# Designing a minibinder against a death-on-curing family toxin

The target is a type II toxin-antitoxin system death-on-curing family toxin from Actinomycetes.

Target sequence: MIRVLSVGHVQLIYAEQVRAGRLRDFGLLDGAVAAPYQNVFGHELYPTLAQKAGKLLEGIQRVQAYTDGNKRLAWLSTMTLLEMNGQTIMEVSASEVDGFVRGLVGVPDAEVKAALWLNDRLTSFS

Starting binder sequence: SDEEIMKLLYKELKKEVKEFLEEEEGDDDDDAVKEFLKKAKKKFKKLWKQHLKAANKMDGDDDDDDVEVKEDLSTALFFVEFVRALLRLLRQ

Structure prediction before any mutation:
């Protein structure tokens, strides 16, 4: 069973690790954090960890619930979700990560692209 | 307070590690628990530093090699969940 990252955890990440601005809209944040766990007609919309992580990453970045630091929050929240579930990504340069996250803005099927990118790099930590 | 919450988190985590070591090795003394957590903390800090470096790059910031993992409540929560995930992997 995939462990759930709560909106409270995400707020704590921001307050302690990002601190670039202020929460502008809790409802947008809450919705973005909950979206990976959507179920439609008895089917999980994002059944795998990589799919949930991709949706989380895309959603936090897209909704802009904070005044600043939303990309950083999206990344750190996504890494937290992976690691709560015994996974992480193989080492990737900071420049490649930055380019990847920026490349999701305004693109069609961003959550799918994020899921594929993460899935190709997913590894168990040990 | 944050300090009280962190103490409770670590106390419960030590109990979980002790139970795991008892099941797997039959030797769950305090030194074995401490050594397990020390190794886990080292792994956690290495991974989390990587994530923080990538996040800092997103702002065009140039303080890339001086990233520290803070000893705050958010870090404690992340570490607790990291160890729990590690224990699940080792039981498989």
């Amino acid at each position: 069973m995939i462990r759930v990252l709560s909106v409270g955890h995400v707020q704590l990440i921001y307050a302690e690790q990002v601190r670039a601005g202020r929460l502008r809209d809790f409802g947008l944040l809450d919705g973005a954090v909950a979206a990976p766990y959507q179920n439609v007609f008895g089917h999980e919309l994002y059944p795998t960890l990589a799919q949930k992580a991709g949706k989380l990453l895309e959603g936090i970045q897209r909704v802009q619930a904070y005044t600043d630091g939303n990309k950083r929050l999206a990344w750190l929240s996504t890494m937290t979700l992976l690691e709560m579930n015994g996974q992480t990504i193989m080492e990737v340069s900071a420049s490649e990560v930055d380019g990847f996250v920026r490349g999701l803005v305004g693109v069609p099927d961003a959550e799918v692209k994020a899921a594929l990118w993460l899935n190709d790099r997913l590894t168990s930590f040990s | 307070s944050d300090e009280e919450i962190m103490k409770l988190l670590y106390k419960e985590l030590k109990k979980e590690v002790k139970e795991f070591l008892e099941e797997e090795e039959g030797d769950d003394d305090d030194d074995a628990v401490k050594e397990f957590l020390k190794k886990a903390k080292k792994k956690f800090k290495k991974l989390w530093k990587q994530h923080l470096k990538a996040a800092n790059k997103m702002d065009g910031d140039d303080d890339d090699d001086d990233v520290e993992v803070k000893e705050d409540l958010s870090t404690a929560l992340f570490f607790v969940e990291f160890v729990r995930a590690l224990l699940r992997l080792l039981r498989q």

Every structure and every effect on binding described here is a computational prediction rather than a measurement.

## Design 1: L52→G + L73→M

What happens when the starting binder, our first baseline, takes L52→G in helix 2 and L73→M in helix 3? It ranks worse. Binder L52 rests against target L76, whereas glycine hardly reaches it, and binder W48 loses its contact there too. Position 73 only grazes the target with either side chain, so the likelier cost is the glycine, which removes nonpolar surface and tends to loosen helices.

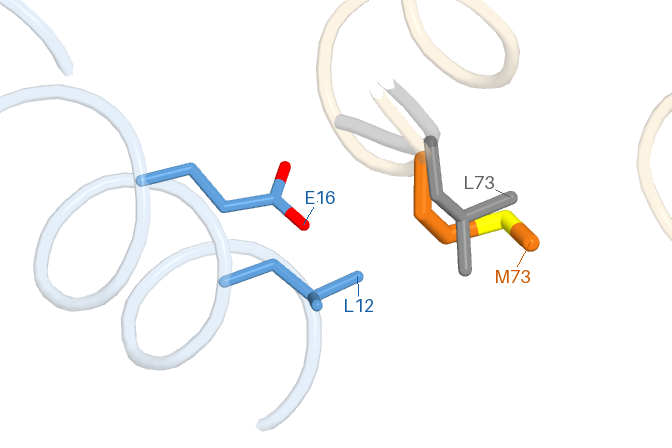
L73→M near target L12 and E16, with the old side chain gray, the new one orange and target residues blue. Each close-up shows one of several predicted models, with close polar atoms joined by dashes; the text counts only contacts that most of the models share.

## Design 2: D72→N

Does D72→N, in the loop before helix 3, make a difference? The design ranks far better and becomes the baseline. Binder D72 holds a negative charge close to another on target E16. Asparagine is similar in size and keeps the contact without the charge, so relief of repulsion is the probable explanation. Binder W48 also gains a hydrogen bond to target E83, and binder F78 reaches target H9.

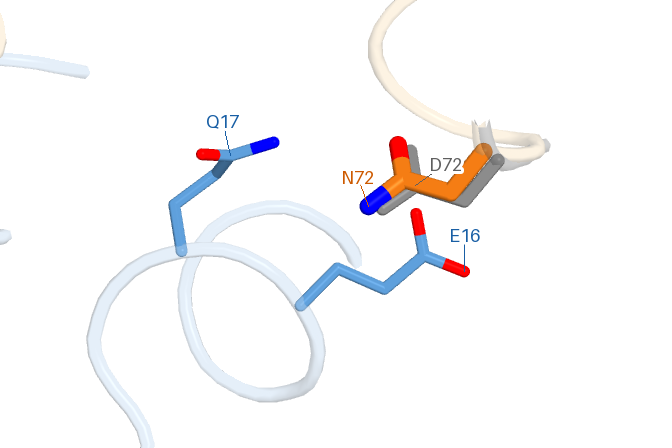
D72→N beside target E16 and Q17.

## Design 3: F78→K + A85→E

How does helix 3 respond to F78→K + A85→E? The pair is predicted to be very damaging. Binder F78 lies against target H9, I13 and T80, of which lysine retains only I13. The new glutamate keeps alanine's contact with target F125 and adds others, including a salt bridge to target R3, but binder E81 and R88 lose interactions with target M84. Charge on a largely nonpolar face plausibly costs more than the bridge returns.

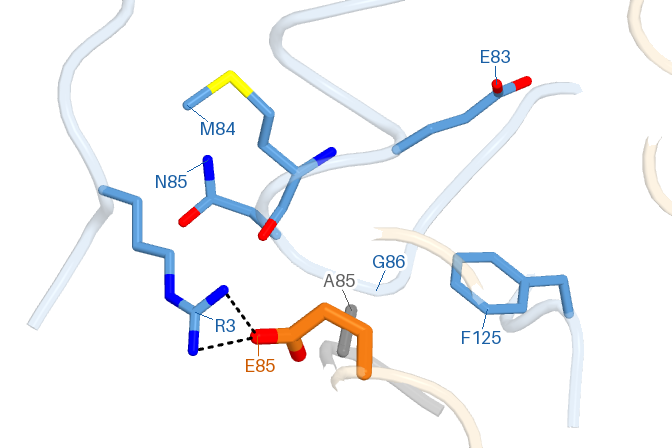
A85→E with target R3, M84, G86 and F125.

## Design 4: L73→Y + S74→N

What about L73→Y + S74→N at the start of helix 3? This is a much poorer predicted binder. In the baseline, binder L73 touches target L12, and binder S74 hydrogen-bonds to target E16 and Q17. Tyrosine finds no lasting contact, while asparagine stays at the surface without serine's bonds. A short hydroxyl side chain may fit this spot especially well, though either substitution could be responsible.

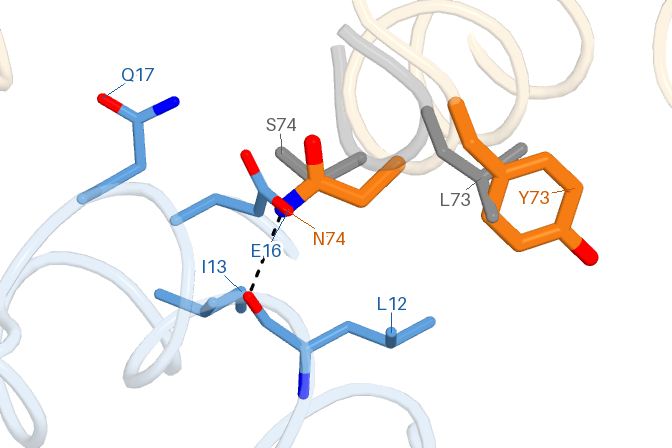
L73→Y + S74→N facing target L12, I13, E16 and Q17.

## Design 5: W48→Y + L77→M + E81→K

Where does W48→Y in helix 2, with L77→M + E81→K in helix 3, leave the design? It ranks far worse, and the binder cannot be placed reliably on the target. In the baseline, binder W48 contacts target L76 and E83, binder E81 forms a salt bridge with target R3, and binder L77 only brushes target L12. Lysine might repel target R3, but there are no trustworthy new contacts to confirm a cause.

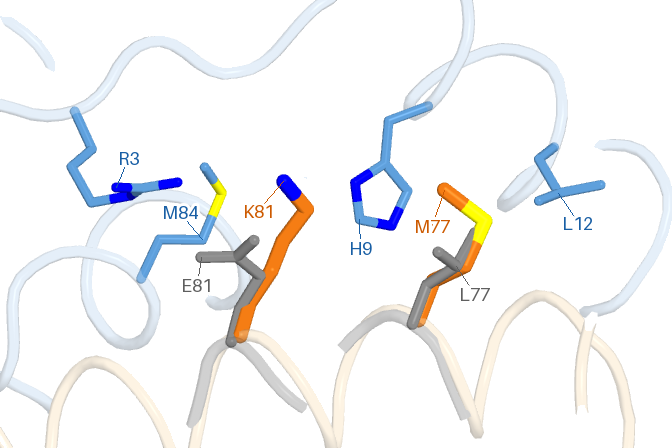
L77→M + E81→K near target R3, H9, L12 and M84.

## Design 6: W48→H + Q50→R + A85→M

Do W48→H + Q50→R in helix 2 and A85→M in helix 3 help or hurt? Together they are predicted to be highly damaging, leaving the bound arrangement uncertain. The original residues touch target L76, E91 and F125, respectively. Both designs that replace binder W48 fare badly, which suggests its large ring matters, but neither isolates it.

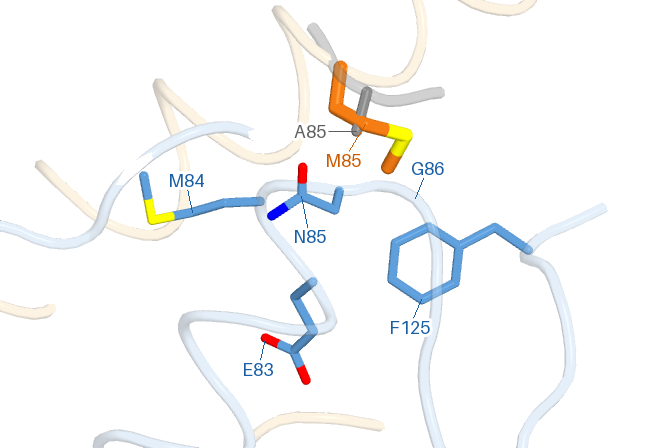
A85→M beside target M84, N85, G86 and F125.

## Design 7: D2→S + F78→E + A85→L

What follows from D2→S in helix 1 and F78→E + A85→L in helix 3? The result ranks far worse. Serine removes a negative charge near target E16, and leucine touches target N85 and G86 as well as F125. Glutamate at binder position 78 hydrogen-bonds to target T80 but gives up target H9 and I13. With both charges now appearing there in poor designs, the position seems to prefer a nonpolar side chain, although binder A85 is also enlarged each time.

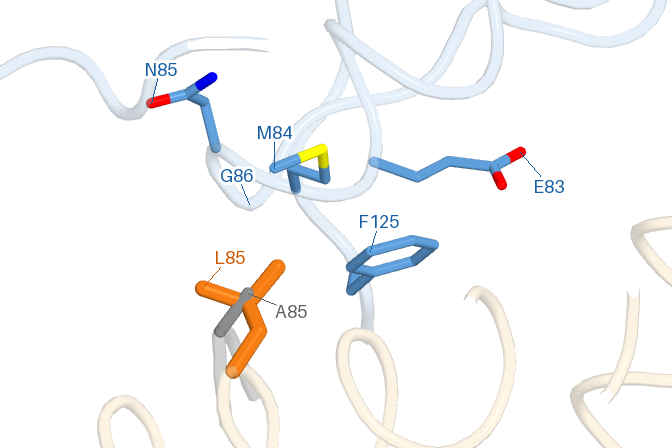
A85→L with target N85, G86 and F125.

## Design 8: A55→P + L73→V + F78→M

How does A55→P in helix 2 fare alongside L73→V + F78→M in helix 3? It makes a far poorer predicted binder, with no dependable model of the complex. Binder A55 normally nestles against target R72 and L76. Proline lacks the backbone hydrogen that a helix uses for bonding, making it the leading suspect, but the other substitutions also alter interface residues.

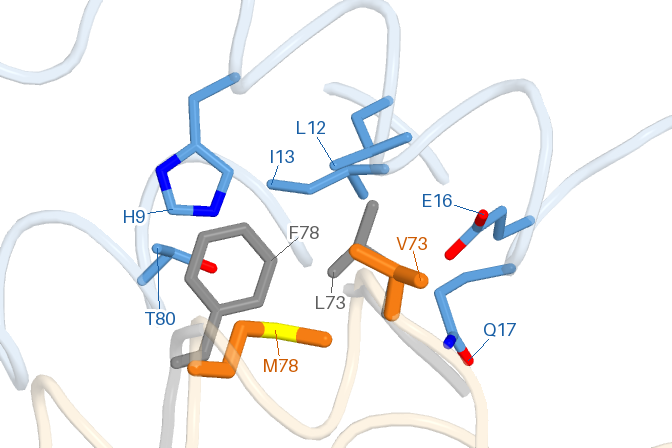
L73→V + F78→M near target H9, L12, I13 and T80.

## Design 9: D2→K + E81→F

What is the effect of D2→K in helix 1 with E81→F in helix 3? The pair is predicted to be advantageous and joins N72 in the baseline. Lysine turns the repulsion with target E16 into a salt bridge. Phenylalanine gives up glutamate's bridge to target R3, but keeps the contact with target M84 and takes over target H9 from binder F78. Charge matching, added nonpolar contact or both could explain the gain.

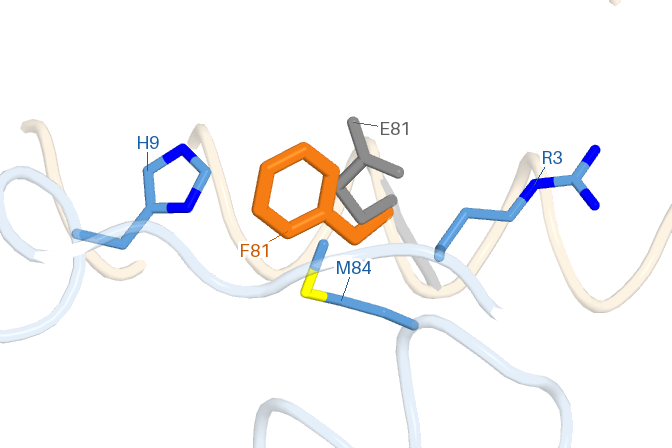
E81→F among target R3, H9 and M84.

## Design 10: A55→F + M58→L + F78→Y

What if helix 2 takes A55→F + M58→L and helix 3 takes F78→Y? The design ranks far worse, and its position on the target is unresolved. In the baseline, binder M58 reaches among target K71, R72, W75, D98 and V101, with binder A55 close by. Branched leucine may fit less well than flexible methionine, and a ring may crowd alanine's space. Tyrosine also brings a hydroxyl toward target I13, so no single cause stands out.

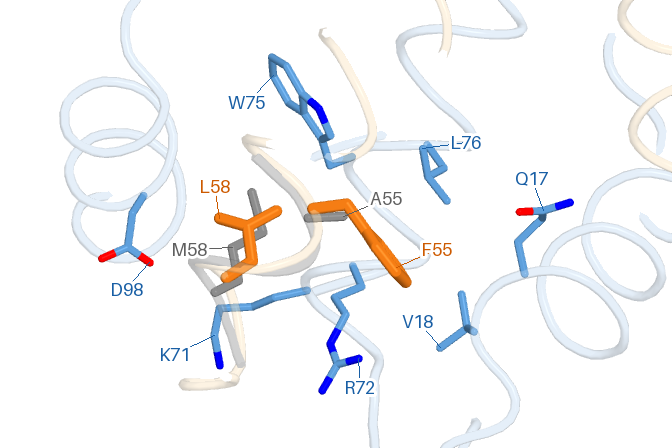
A55→F + M58→L with target K71, R72, W75, L76 and D98.

## Design 11: E22→K + D59→N + F78→I

How does one substitution in each helix, E22→K + D59→N + F78→I, turn out? It gives a better predicted binder, and all three enter the baseline. Binder position 22 has no stable contact before or after. Asparagine exchanges a salt bridge with target R72 for a hydrogen bond, and isoleucine preserves the contacts with target I13 and T80, so a ring is not required there. Binder W48 switches its hydrogen bond from target E83 to Q17. These contacts do not clearly explain the gain.

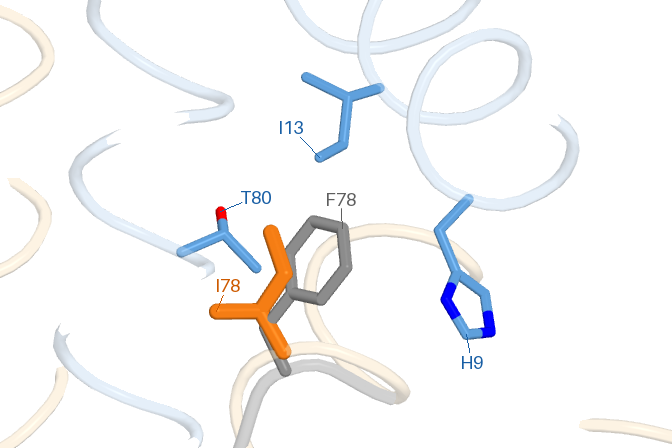
F78→I beside target H9, I13 and T80.

## Design 12: K70→E

What does reversing a loop charge with K70→E do? It is predicted to be tolerated, ranking about the same, and is not carried forward. Lysine only skims target E16, while glutamate forms a salt bridge with target R19. On a flexible loop, such a bridge may offer little over interacting with water.

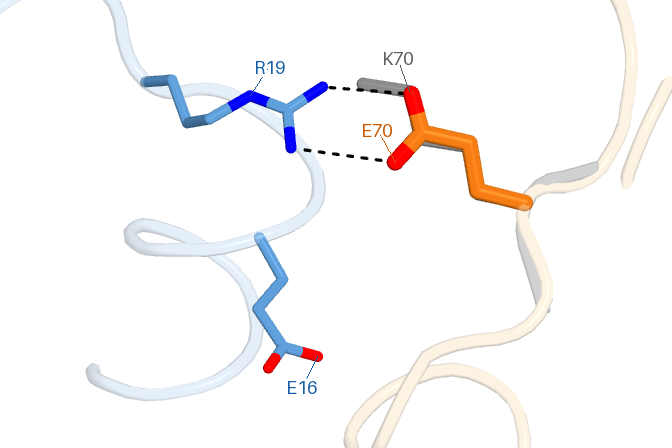
K70→E near target E16 and R19.

## Design 13: F81→K + R88→V

Is F81→K + R88→V in helix 3 a gain or a loss? It ranks worse. Lysine still touches target H9 and M84, even hydrogen-bonding to the histidine, but lacks the broad aromatic face. Valine removes binder R88's repulsion with target R3, along with most of that contact and a hydrogen bond to the backbone of target M84. Either loss could account for the decline.

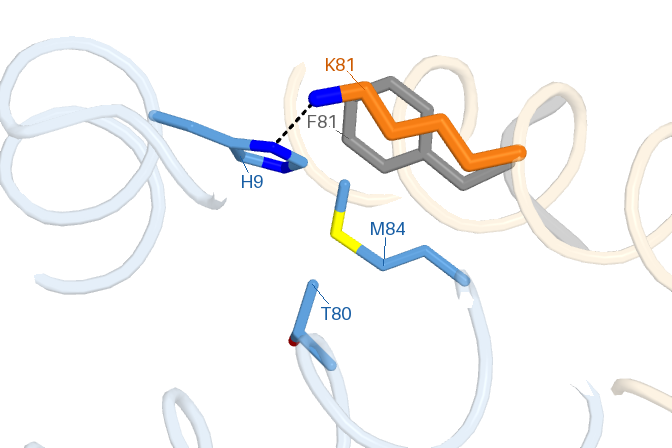
F81→K with target H9, T80 and M84.

## Design 14: F44→K + Q50→H + M58→T

What comes of F44→K + Q50→H + M58→T, all in helix 2? The combination is predicted to be very damaging. Lysine gains a salt bridge to target E83, and histidine bonds to the backbone of target V92. Threonine, however, keeps only target D98 out of methionine's many partners, and the backbone hydrogen bond to target R102 disappears. Vacating this pocket probably outweighs the new polar contacts.

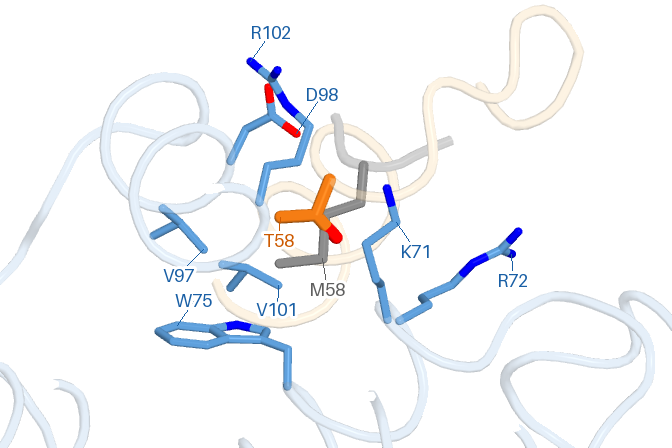
M58→T among target K71, R72, W75, D98, V101 and R102.

## Design 15: L52→R + R88→S

How do L52→R in helix 2 and R88→S in helix 3 compare with the baseline? They yield a poorer predicted binder. Arginine, like glycine earlier, loses most of leucine's contact with target L76. Serine hydrogen-bonds to target R3 but forfeits the bond to the backbone of target M84. Both replacements of binder R88 lose that bond, hinting that it is worth the nearby repulsion, though neither is tested alone.

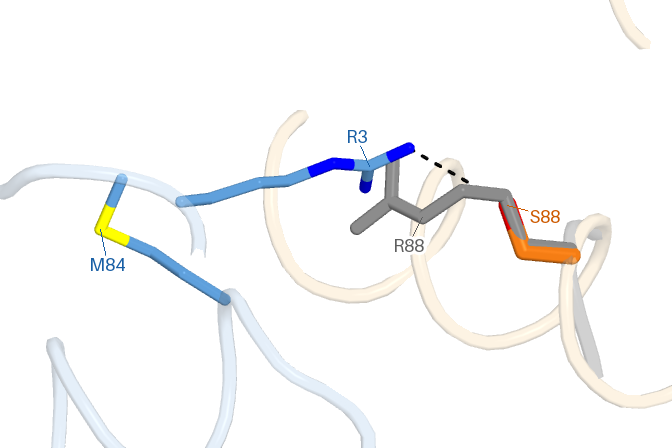
R88→S beside target R3 and M84.

## Design 16: L52→R + N72→R + F81→V

And if L52→R comes with N72→R in the loop and F81→V in helix 3? This design ranks far worse. Binder R52 bonds to target Q17 but leaves target L76, and valine keeps target M84 but loses H9. The loop arginine bonds to the backbone of target E16 while bringing its charge close to target R19. Lost packing and fresh repulsion may both contribute.

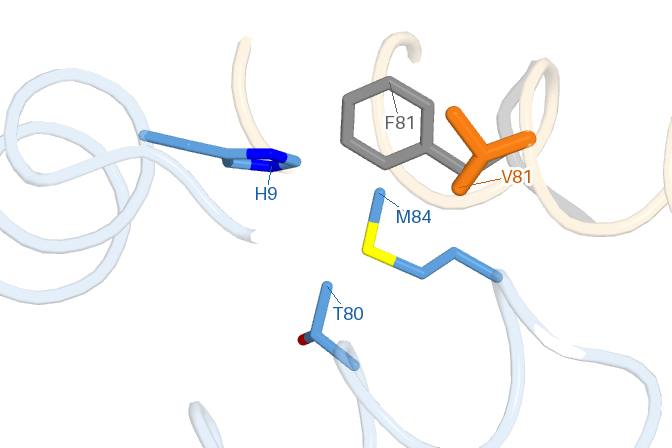
F81→V near target H9, T80 and M84.

## What the predictions favor

The best overall is design 11, which carries D2→K + E22→K + D59→N + D72→N + F78→I + E81→F. It ranks far better than the start, and its interface is predicted with confidence.

Its sequence: SKEEIMKLLYKELKKEVKEFLKEEEGDDDDDAVKEFLKKAKKKFKKLWKQHLKAANKMNGDDDDDDVEVKENLSTALIFVFFVRALLRLLRQ

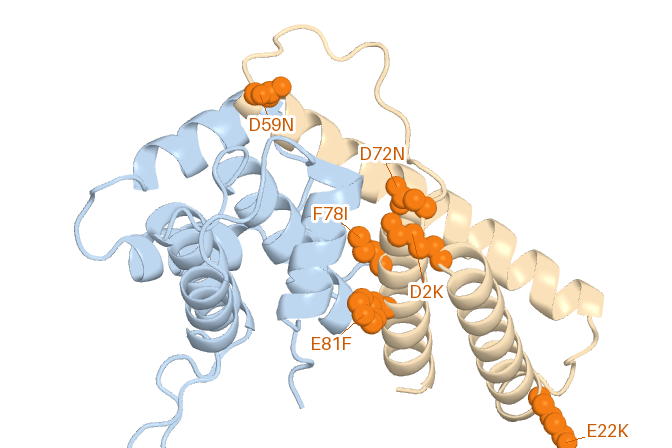
The final complex, with the target pale blue, the binder pale orange and side chains that differ from the start as orange spheres.

Helices 2 and 3 carry the modelled interface, though most individual preferences are inferred from grouped substitutions. On binder helix 2, the predictions favor long, flexible M58 in the pocket around target W75, nonpolar W48 and L52 against target L76, and a small, helix-forming A55. Binder H51, A54 and K57 add contacts but are untested.

On binder helix 3, they favor small, polar S74 beside target E16 and Q17, isoleucine or phenylalanine at position 78 against target I13 and T80, and aromatic F81 over target H9 and M84. Binder A85 stays small among the nonpolar residues covering target F125, while binder R88 reaches the backbone of target M84.

The clearest single preference is for neutral asparagine over aspartate at binder position 72, beside target E16, which binder K2 also complements. The predictions favor avoiding like charge at that site, charged residues at binder position 78, proline within helix 2, and polar bonds bought at the expense of nonpolar packing.